# Reading a minibinder interface, swap by swap

The target is a putative nickel-responsive regulator from bacteria.

Target sequence: MGIVRFGVSMDEELLARFDADIVRRGYANRSEAIRDLIRERLVREEWRAGEEVVGVITLVYDHHVRNLEARITDIQHDHHHRVISTMHIHLDRDNCLEIIAVRGKGAEIAELASKLIGLKGVRHGRLTATTTGKALA

Starting binder sequence: SDLDRFRARVREYEDAGHHSAAEILATLANAYETVEENGLFAGKAQQQRMADMIYAVIDAFDDLLN

A model of the two together, with the target as the first chain:
Amino acid sequence: MGIVRFGVSMDEELLARFDADIVRRGYANRSEAIRDLIRERLVREEWRAGEEVVGVITLVYDHHVRNLEARITDIQHDHHHRVISTMHIHLDRDNCLEIIAVRGKGAEIAELASKLIGLKGVRHGRLTATTTGKALA
Amino acid sequence: SDLDRFRARVREYEDAGHHSAAEILATLANAYETVEENGLFAGKAQQQRMADMIYAVIDAFDDLLN
Repeated sequence: MGIVRFGVSMDEELLARFDADIVRRGYANRSEAIRDLIRERLVREEWRAGEEVVGVITLVYDHHVRNLEARITDIQHDHHHRVISTMHIHLDRDNCLEIIAVRGKGAEIAELASKLIGLKGVRHGRLTATTTGKALA
Repeated sequence: SDLDRFRARVREYEDAGHHSAAEILATLANAYETVEENGLFAGKAQQQRMADMIYAVIDAFDDLLN
């Protein structure tokens, strides 16, 4: 019980970027920011452990990459029971937005997102998902 | 409008303390608004399909949170 103190070493430039970021976010000090990062990581481990999540996978990709759309479709098909709905929107001549609404166990949703985001030709990708929120109290 | 309904549900989730659900829905509502404002929907059918997707997400949240 009680507070534990520990030291961390890291690259000077990385730490400078972290310090600038936490100022922008309004943290009073590194300890508060680090505690929040640890909580966020533990939340991700919880929904990886099998809690049901609902979330959204957002991809921005180059639609000129050969077979990329087919690969996206195939991966979604392999995980079809976890896909609620999808939208495909042409942003401009080169870029498409794919929005994939998902539901399922967190580890399975993370796997689906990782497969999609890791495809060659995906310029930007993100999974945003949540649980019931019980563990975040 | 559909956007008004999405925004109302965001507020409902916020008021009920479902902040993660509110954040996800707000992101979808913002995306819907942005696509509409920039004329990026191919037509009214695609716009309705996006609205239907967002309603399906709302249904999934209601199912998960009840």

All structures and effects on binding here are computed from a prediction of the interface, not measured.

## p.Gln46Tyr + p.Asp63Ser

Q: On binder helix 3, Gln46 lies against target Met87 and hydrogen-bonds to the backbone of target His88, while Asp63 forms a salt bridge with target Arg103. What happens with tyrosine and serine?

A: The modelled interface deteriorates relative to the start, and the binder cannot be placed reliably. Tyrosine's ring may fit poorly, but neither swap is isolated.

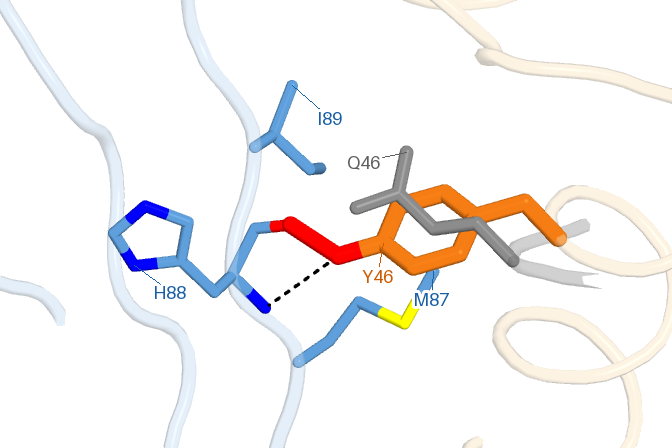
The p.Gln46Tyr swap, with the old side chain in gray, the new one in orange, and target Met87, His88 and Ile89 in blue. Throughout, dashed lines are the polar contacts of just the one model drawn; a bond that most other predictions lack is treated as absent in the text.

## p.Ile24Val + p.Leu28Glu

Q: Ile24 on binder helix 2 touches target Val56, Thr128, Ala129 and Thr130, and binder Leu28 shares the Val56 contact. How do valine and glutamate fare?

A: Predicted affinity is lower, with no dependable binding position. Glutamate is the likelier cause, since burying a charge against valine is costly.

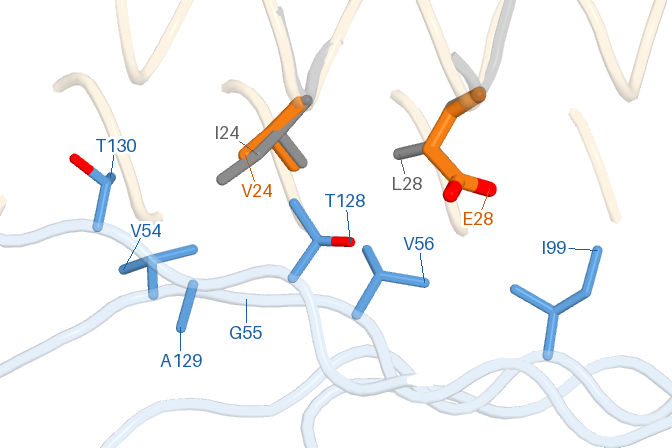
The p.Ile24Val + p.Leu28Glu design overlaid on the earlier pose, near target Val56 and Thr128.

## p.Gln46Met + p.Leu64His

Q: Binder Gln46 meets target Met87 and His88, while Leu64, late in binder helix 3, rests on target Glu52, Val54 and Thr132. What do methionine and histidine bring?

A: They bring a predicted loss and an uncertain placement. Polar histidine may cover target Val54 less well than leucine does.

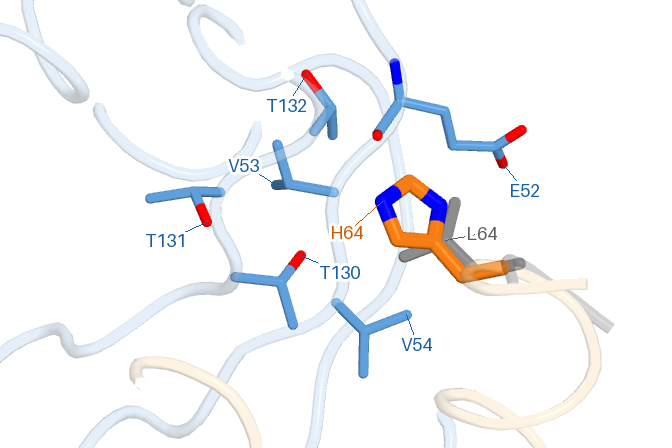
The p.Leu64His swap beside target Glu52, Val54 and Thr132.

## p.Ile24Lys + p.Leu64Phe

Q: Binder Ile24 sits by target Val56 and Ala129, and binder Leu64 by target Val54. What if they become lysine and phenylalanine?

A: The modelled interface deteriorates. No trustworthy contacts emerge, but lysine plausibly puts a charge where a nonpolar group is preferred.

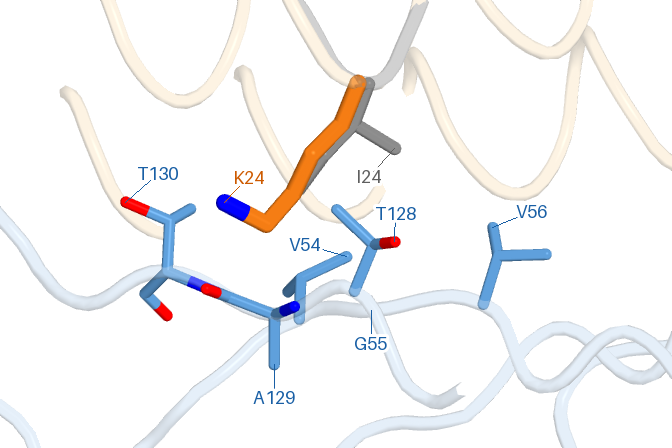
The p.Ile24Lys swap overlaid on the earlier pose, near target Val56 and Ala129.

## p.Val57Leu + p.Asp63Tyr

Q: In binder helix 3, Val57 only grazes target Val54 and Ala101, and Asp63 pairs with target Arg103. How do two larger side chains do?

A: Predicted affinity drops, and the binder's position is unresolved. Crowding is possible, though there are no contacts to confirm it.

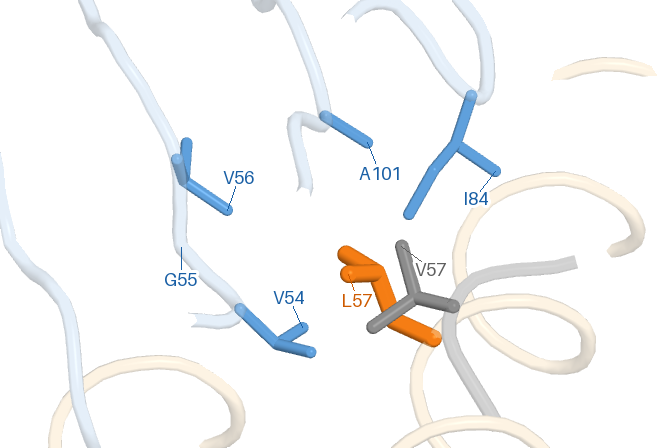
The p.Val57Leu swap near target Val54 and Ala101.

## p.Met53Arg + p.Leu64Ser

Q: Met53, midway along binder helix 3, contacts target Ser85, Met87 and Ile99, while binder Leu64 covers target Val54. What follows from arginine and serine?

A: A predicted loss follows, without a convincing complex. Both swaps replace greasy side chains with polar ones, which probably suits these target strands poorly.

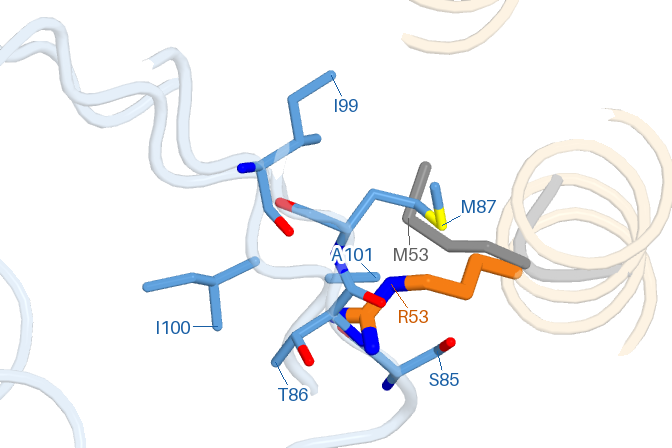
The p.Met53Arg swap overlaid on the earlier pose, by target Ser85, Met87 and Ile99.

## p.Ile24Lys + p.Leu40Trp

Q: Lysine again replaces binder Ile24 beside target Val56, while tryptophan replaces Leu40, a binder loop residue touching target Leu91. What is the effect?

A: Predicted affinity is lower and the docking unclear. Both designs with Lys24 do worse, which points toward its charge, although tryptophan's bulk could contribute.

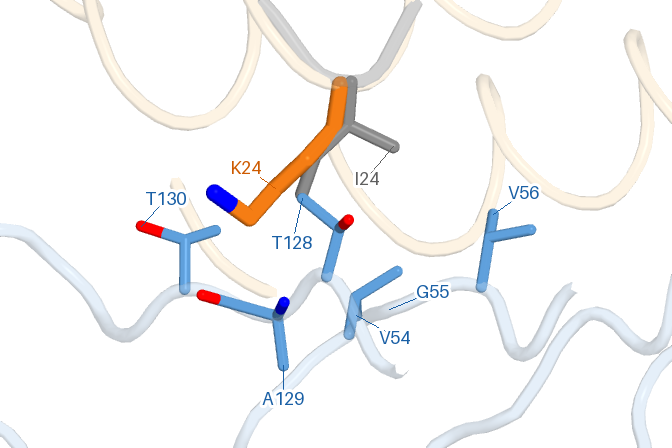
The p.Ile24Lys swap superimposed on the earlier pose, with target Val56, Thr128 and Thr130.

## p.Leu28Ala + p.Gln46Arg

Q: Binder Leu28 leans on target Val56, and binder Gln46 on target Met87. How does the interface respond to alanine and arginine?

A: It deteriorates in the model, leaving no reliable arrangement. Alanine may be too short to reach its partner, and arginine may be awkward beside methionine.

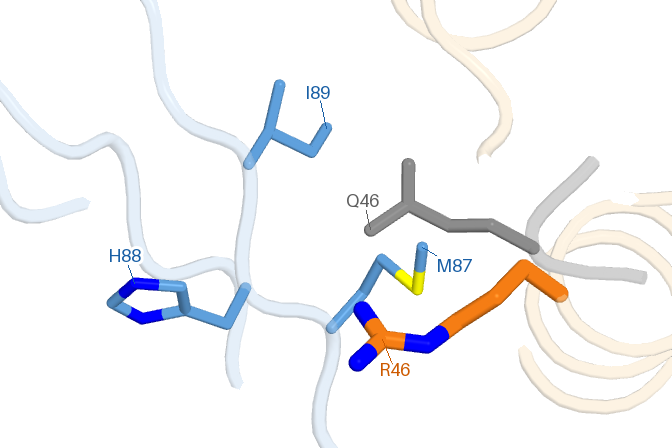
The p.Gln46Arg swap near target Met87, His88 and Ile89.

## p.Gln46Ile + p.Met53Asn

Q: Binder Gln46 and Met53 both contact target Met87. What happens with isoleucine and asparagine?

A: The pair gives a predicted loss, and the binder's placement is doubtful. Short, polar asparagine probably cannot reproduce methionine's packing, and isoleucine's branching may also matter.

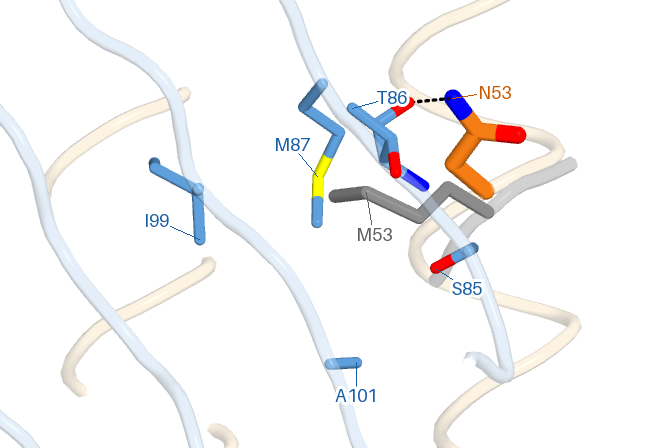
The p.Met53Asn swap facing target Ser85, Met87 and Ile99.

## p.Ala21Lys + p.Val35Met

Q: On binder helix 2, Ala21 brushes target Thr130 and Val35 meets target Ile89. What does lengthening both do?

A: The modelled interface deteriorates. With no credible complex to inspect, the cause stays open.

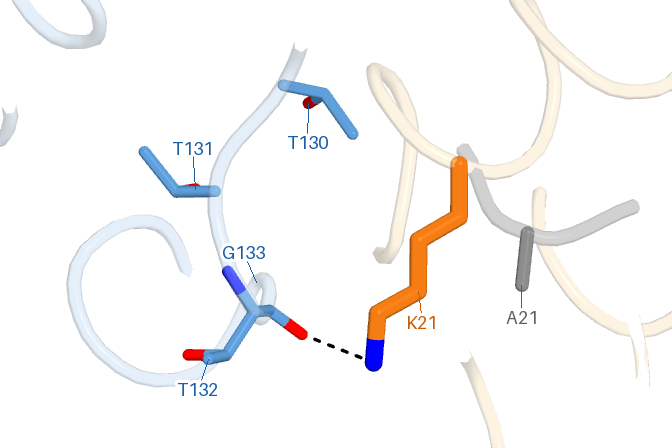
The p.Ala21Lys swap beside target Thr130, Thr131 and Thr132.

## p.Ser20Leu + p.Ala60Tyr

Q: Ser20 on binder helix 2 touches target Thr130, and Ala60 on helix 3 touches target Val54. How do leucine and tyrosine compare?

A: Predicted affinity is lower, and the binding geometry is uncertain. These small residues may occupy spaces too tight for large replacements.

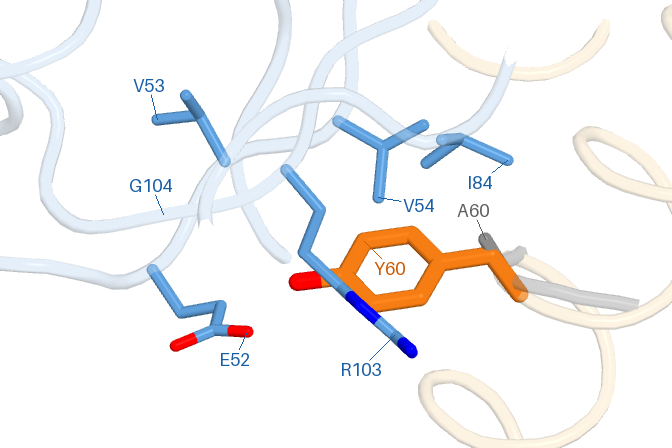
The p.Ala60Tyr swap overlaid on the earlier pose, near target Val54, Ile84 and Arg103.

## p.Ile24Val + p.Met53Leu

Q: Binder Ile24 spans target Val56 and Thr128 through Thr130, and binder Met53 covers target Ser85, Met87 and Ile99. What do valine and leucine change?

A: Predicted affinity is about the same, so the start remains the best design so far. Val24 gives up target Thr130, while Leu53 adds target Thr86 and Ala101. Both sites seem to accept a similar hydrophobic residue.

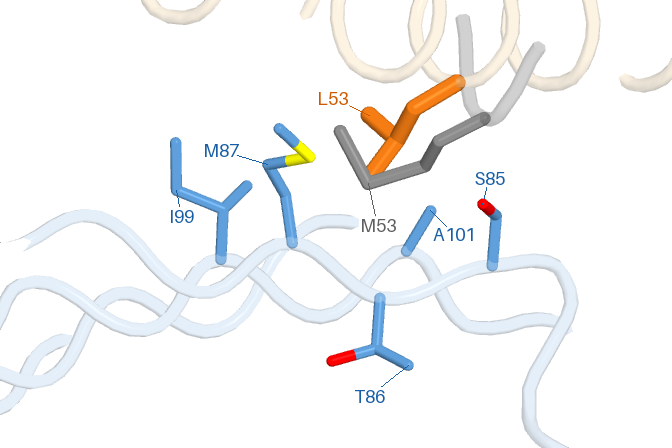
The p.Met53Leu swap among target Thr86, Met87, Ile99 and Ala101.

## p.Ile24Val + p.Thr34Phe

Q: Valine again replaces binder Ile24 near target Val56. Phenylalanine replaces Thr34, a residue on binder helix 2 with no consistent target contact. What results?

A: The result is a large predicted gain, and both swaps carry forward in the best design so far. Val24 contacts target Gly55, Thr128 and Ala129, while Phe34 only skims target Leu91. Elsewhere, binder Thr27 reaches target Val56, and binder Phe41 and Gln46 reach target Ile89.

Because Val24 brought no gain alongside Leu53, Phe34 or its pairing with Val24 may be responsible. The ring's slight contact hardly explains the effect, which could come from the binder settling differently.

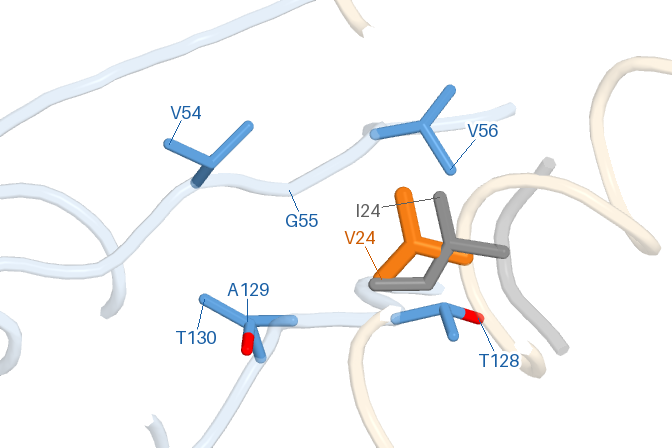
The p.Ile24Val swap near target Gly55, Thr128 and Ala129.

## p.Ala56Leu + p.Phe61Leu

Q: On binder helix 3, Ala56 scarcely reaches target Ile84, and Phe61 lies on target Val54 and Thr130. What if both become leucine?

A: The modelled interface improves, making this the best design so far, with both swaps kept. Leu56 now rests against target Ile84, and Leu61 retains only target Val54. Binder Leu64 picks up target Thr130, while it and binder Leu65 leave target Thr132. Added reach at 56 or a better fit of the helix end could explain the gain.

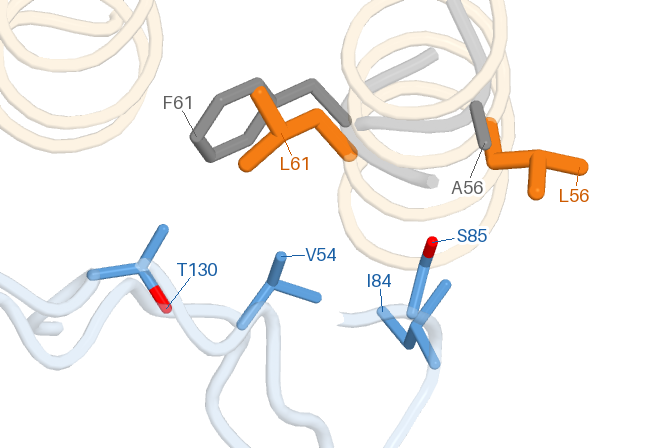
The p.Ala56Leu + p.Phe61Leu swaps with target Val54, Ile84 and Thr130.

## p.Ala31Leu + p.Met50Phe

Q: Ala31 on binder helix 2 grazes target Ile99, and Met50 on helix 3 contacts target Met87. What do leucine and phenylalanine do here?

A: The modelled interface holds level, and neither swap is kept. Both new side chains press against target Ile99, and Phe50 retains target Met87. There appears to be room for bulk, with little reward for filling it.

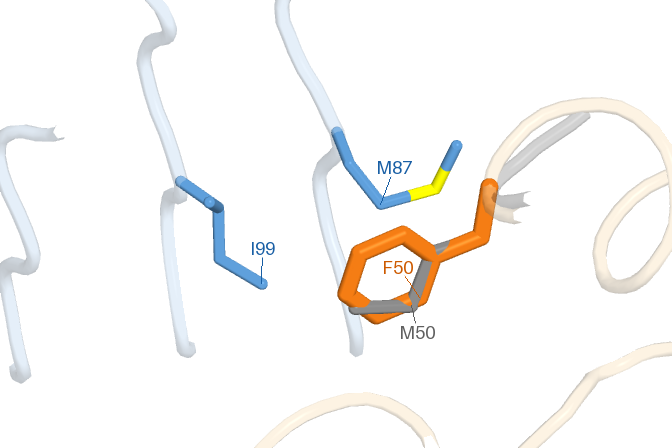
The p.Met50Phe swap beside target Met87 and Ile99.

## p.Leu28Val + p.Asp63Trp

Q: Binder Leu28 touches target Val56, while binder Asp63 lies against target Arg103 in a salt bridge. How do valine and tryptophan fare?

A: Predicted affinity hardly moves, so the best design so far stands. Val28 preserves its contact, but Trp63 has no lasting partner. The salt bridge therefore looks dispensable in this setting.

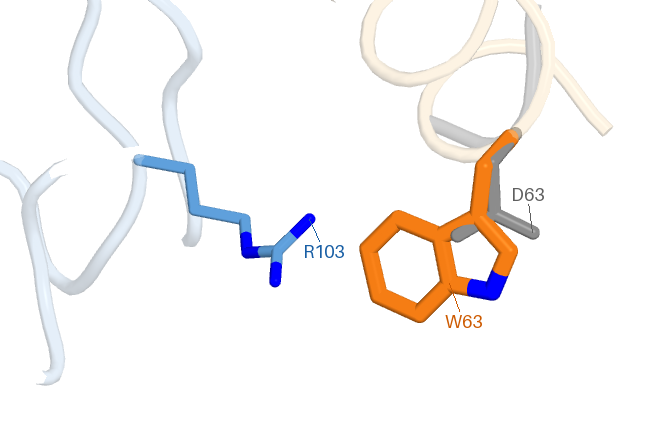
The p.Asp63Trp swap with target Arg103.

## p.Leu40Lys + p.Met50Phe

Q: Binder Leu40 meets target Leu91, and binder Met50 meets target Met87. What comes of lysine and phenylalanine?

A: There is no clear predicted gain or loss, and the pair is not retained. Lys40 still lies along target Leu91 and hydrogen-bonds to its backbone, while Phe50 again adds target Ile99. Lysine's hydrocarbon stem may stand in for leucine.

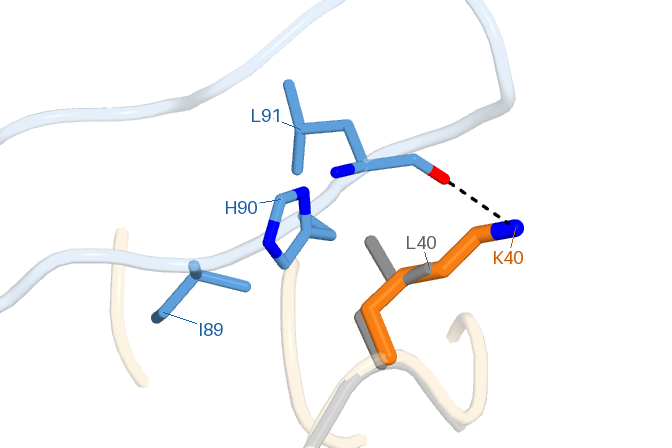
The p.Leu40Lys swap near target Ile89, His90 and Leu91.

## p.Ala31Leu + p.Leu56Lys

Q: Binder Ala31 is just within reach of target Ile99, and binder Leu56 rests on target Ile84. What happens with leucine and lysine?

A: Predicted affinity stays similar, leaving the best design so far in place. Leu31 contacts target Thr58 and Ile99, and binder Met50 also gains Ile99. Lys56 keeps target Ile84, perhaps with its charged tip left in water.

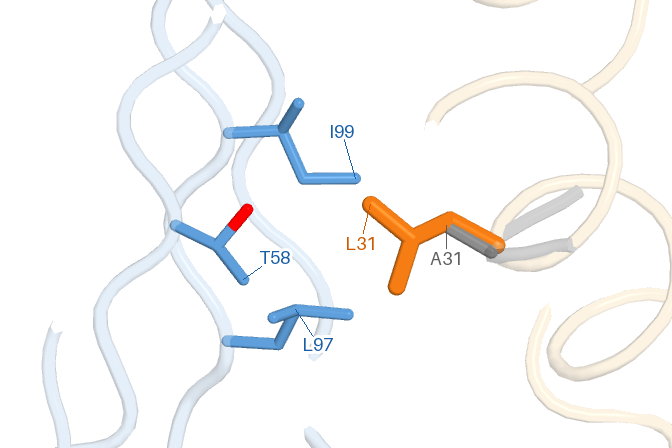
The p.Ala31Leu swap facing target Thr58, Leu97 and Ile99.

## p.Gln46Met + p.Leu56Gln

Q: Binder Gln46 touches target Met87 and Ile89 and hydrogen-bonds to the backbone of target His88. Binder Leu56 touches target Ile84. How do methionine and glutamine compare?

A: The modelled interface fares about equally, and neither swap carries forward. Met46 keeps both packing partners without the hydrogen bond, and Gln56 keeps target Ile84. Binder Leu40 takes over from Phe41 against target Ile89. Reach and shape may matter more than polarity at both swapped sites.

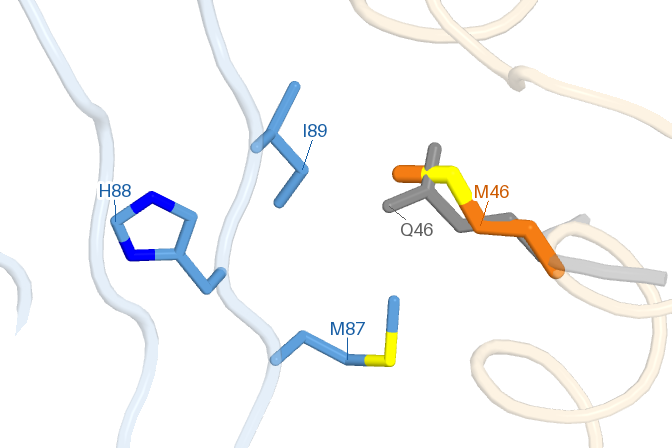
The p.Gln46Met swap alongside target Met87, His88 and Ile89.

## The overall best: p.Ile24Val + p.Thr34Phe + p.Ala56Leu + p.Phe61Leu

This design has a confidently modelled interface and far higher predicted affinity than the start.

Final binder sequence: SDLDRFRARVREYEDAGHHSAAEVLATLANAYEFVEENGLFAGKAQQQRMADMIYLVIDALDDLLN

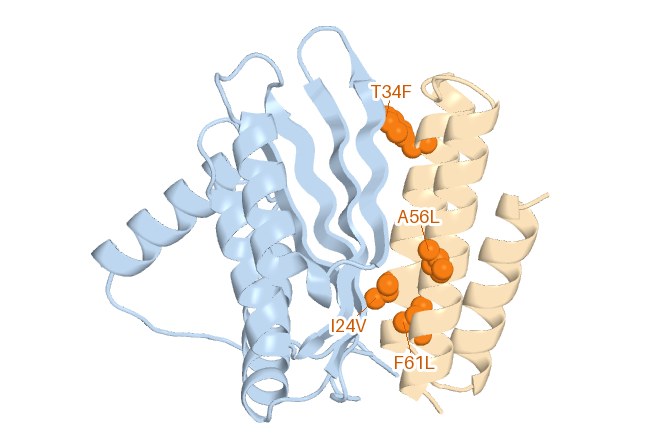
The whole final complex, with the target in pale blue, the binder in pale orange and side chains that differ from the start as orange spheres.

## What this target wants from a binder

The predictions favor two helices laying mostly nonpolar side chains across the target's strands. On binder helix 2, that means valine or isoleucine at 24, near target Thr128 and Ala129, with Thr27 and an aliphatic residue at 28 against target Val56. Binder Val35 and Phe41 cover target Ile89, and leucine or lysine at 40 covers target Leu91. Binder Phe34 with Val24 accompanies the largest predicted gain.

On binder helix 3, the predictions favor hydrophobic residues at 50 and 53 over target Met87, and Ala60, Leu61 and Leu64 around target Val54. Binder position 46 accepts flexible, uncharged glutamine or methionine, while leucine, lysine and glutamine at 56 all reach target Ile84. The hydrogen bond to target His88 and the salt bridge to target Arg103 each appear optional in the best design.

The predictions argue against charges at binder positions 24 and 28, polar residues at 53 and 64, and added bulk at 20 and 60. Each of those warnings is inferred from paired swaps in the starting design.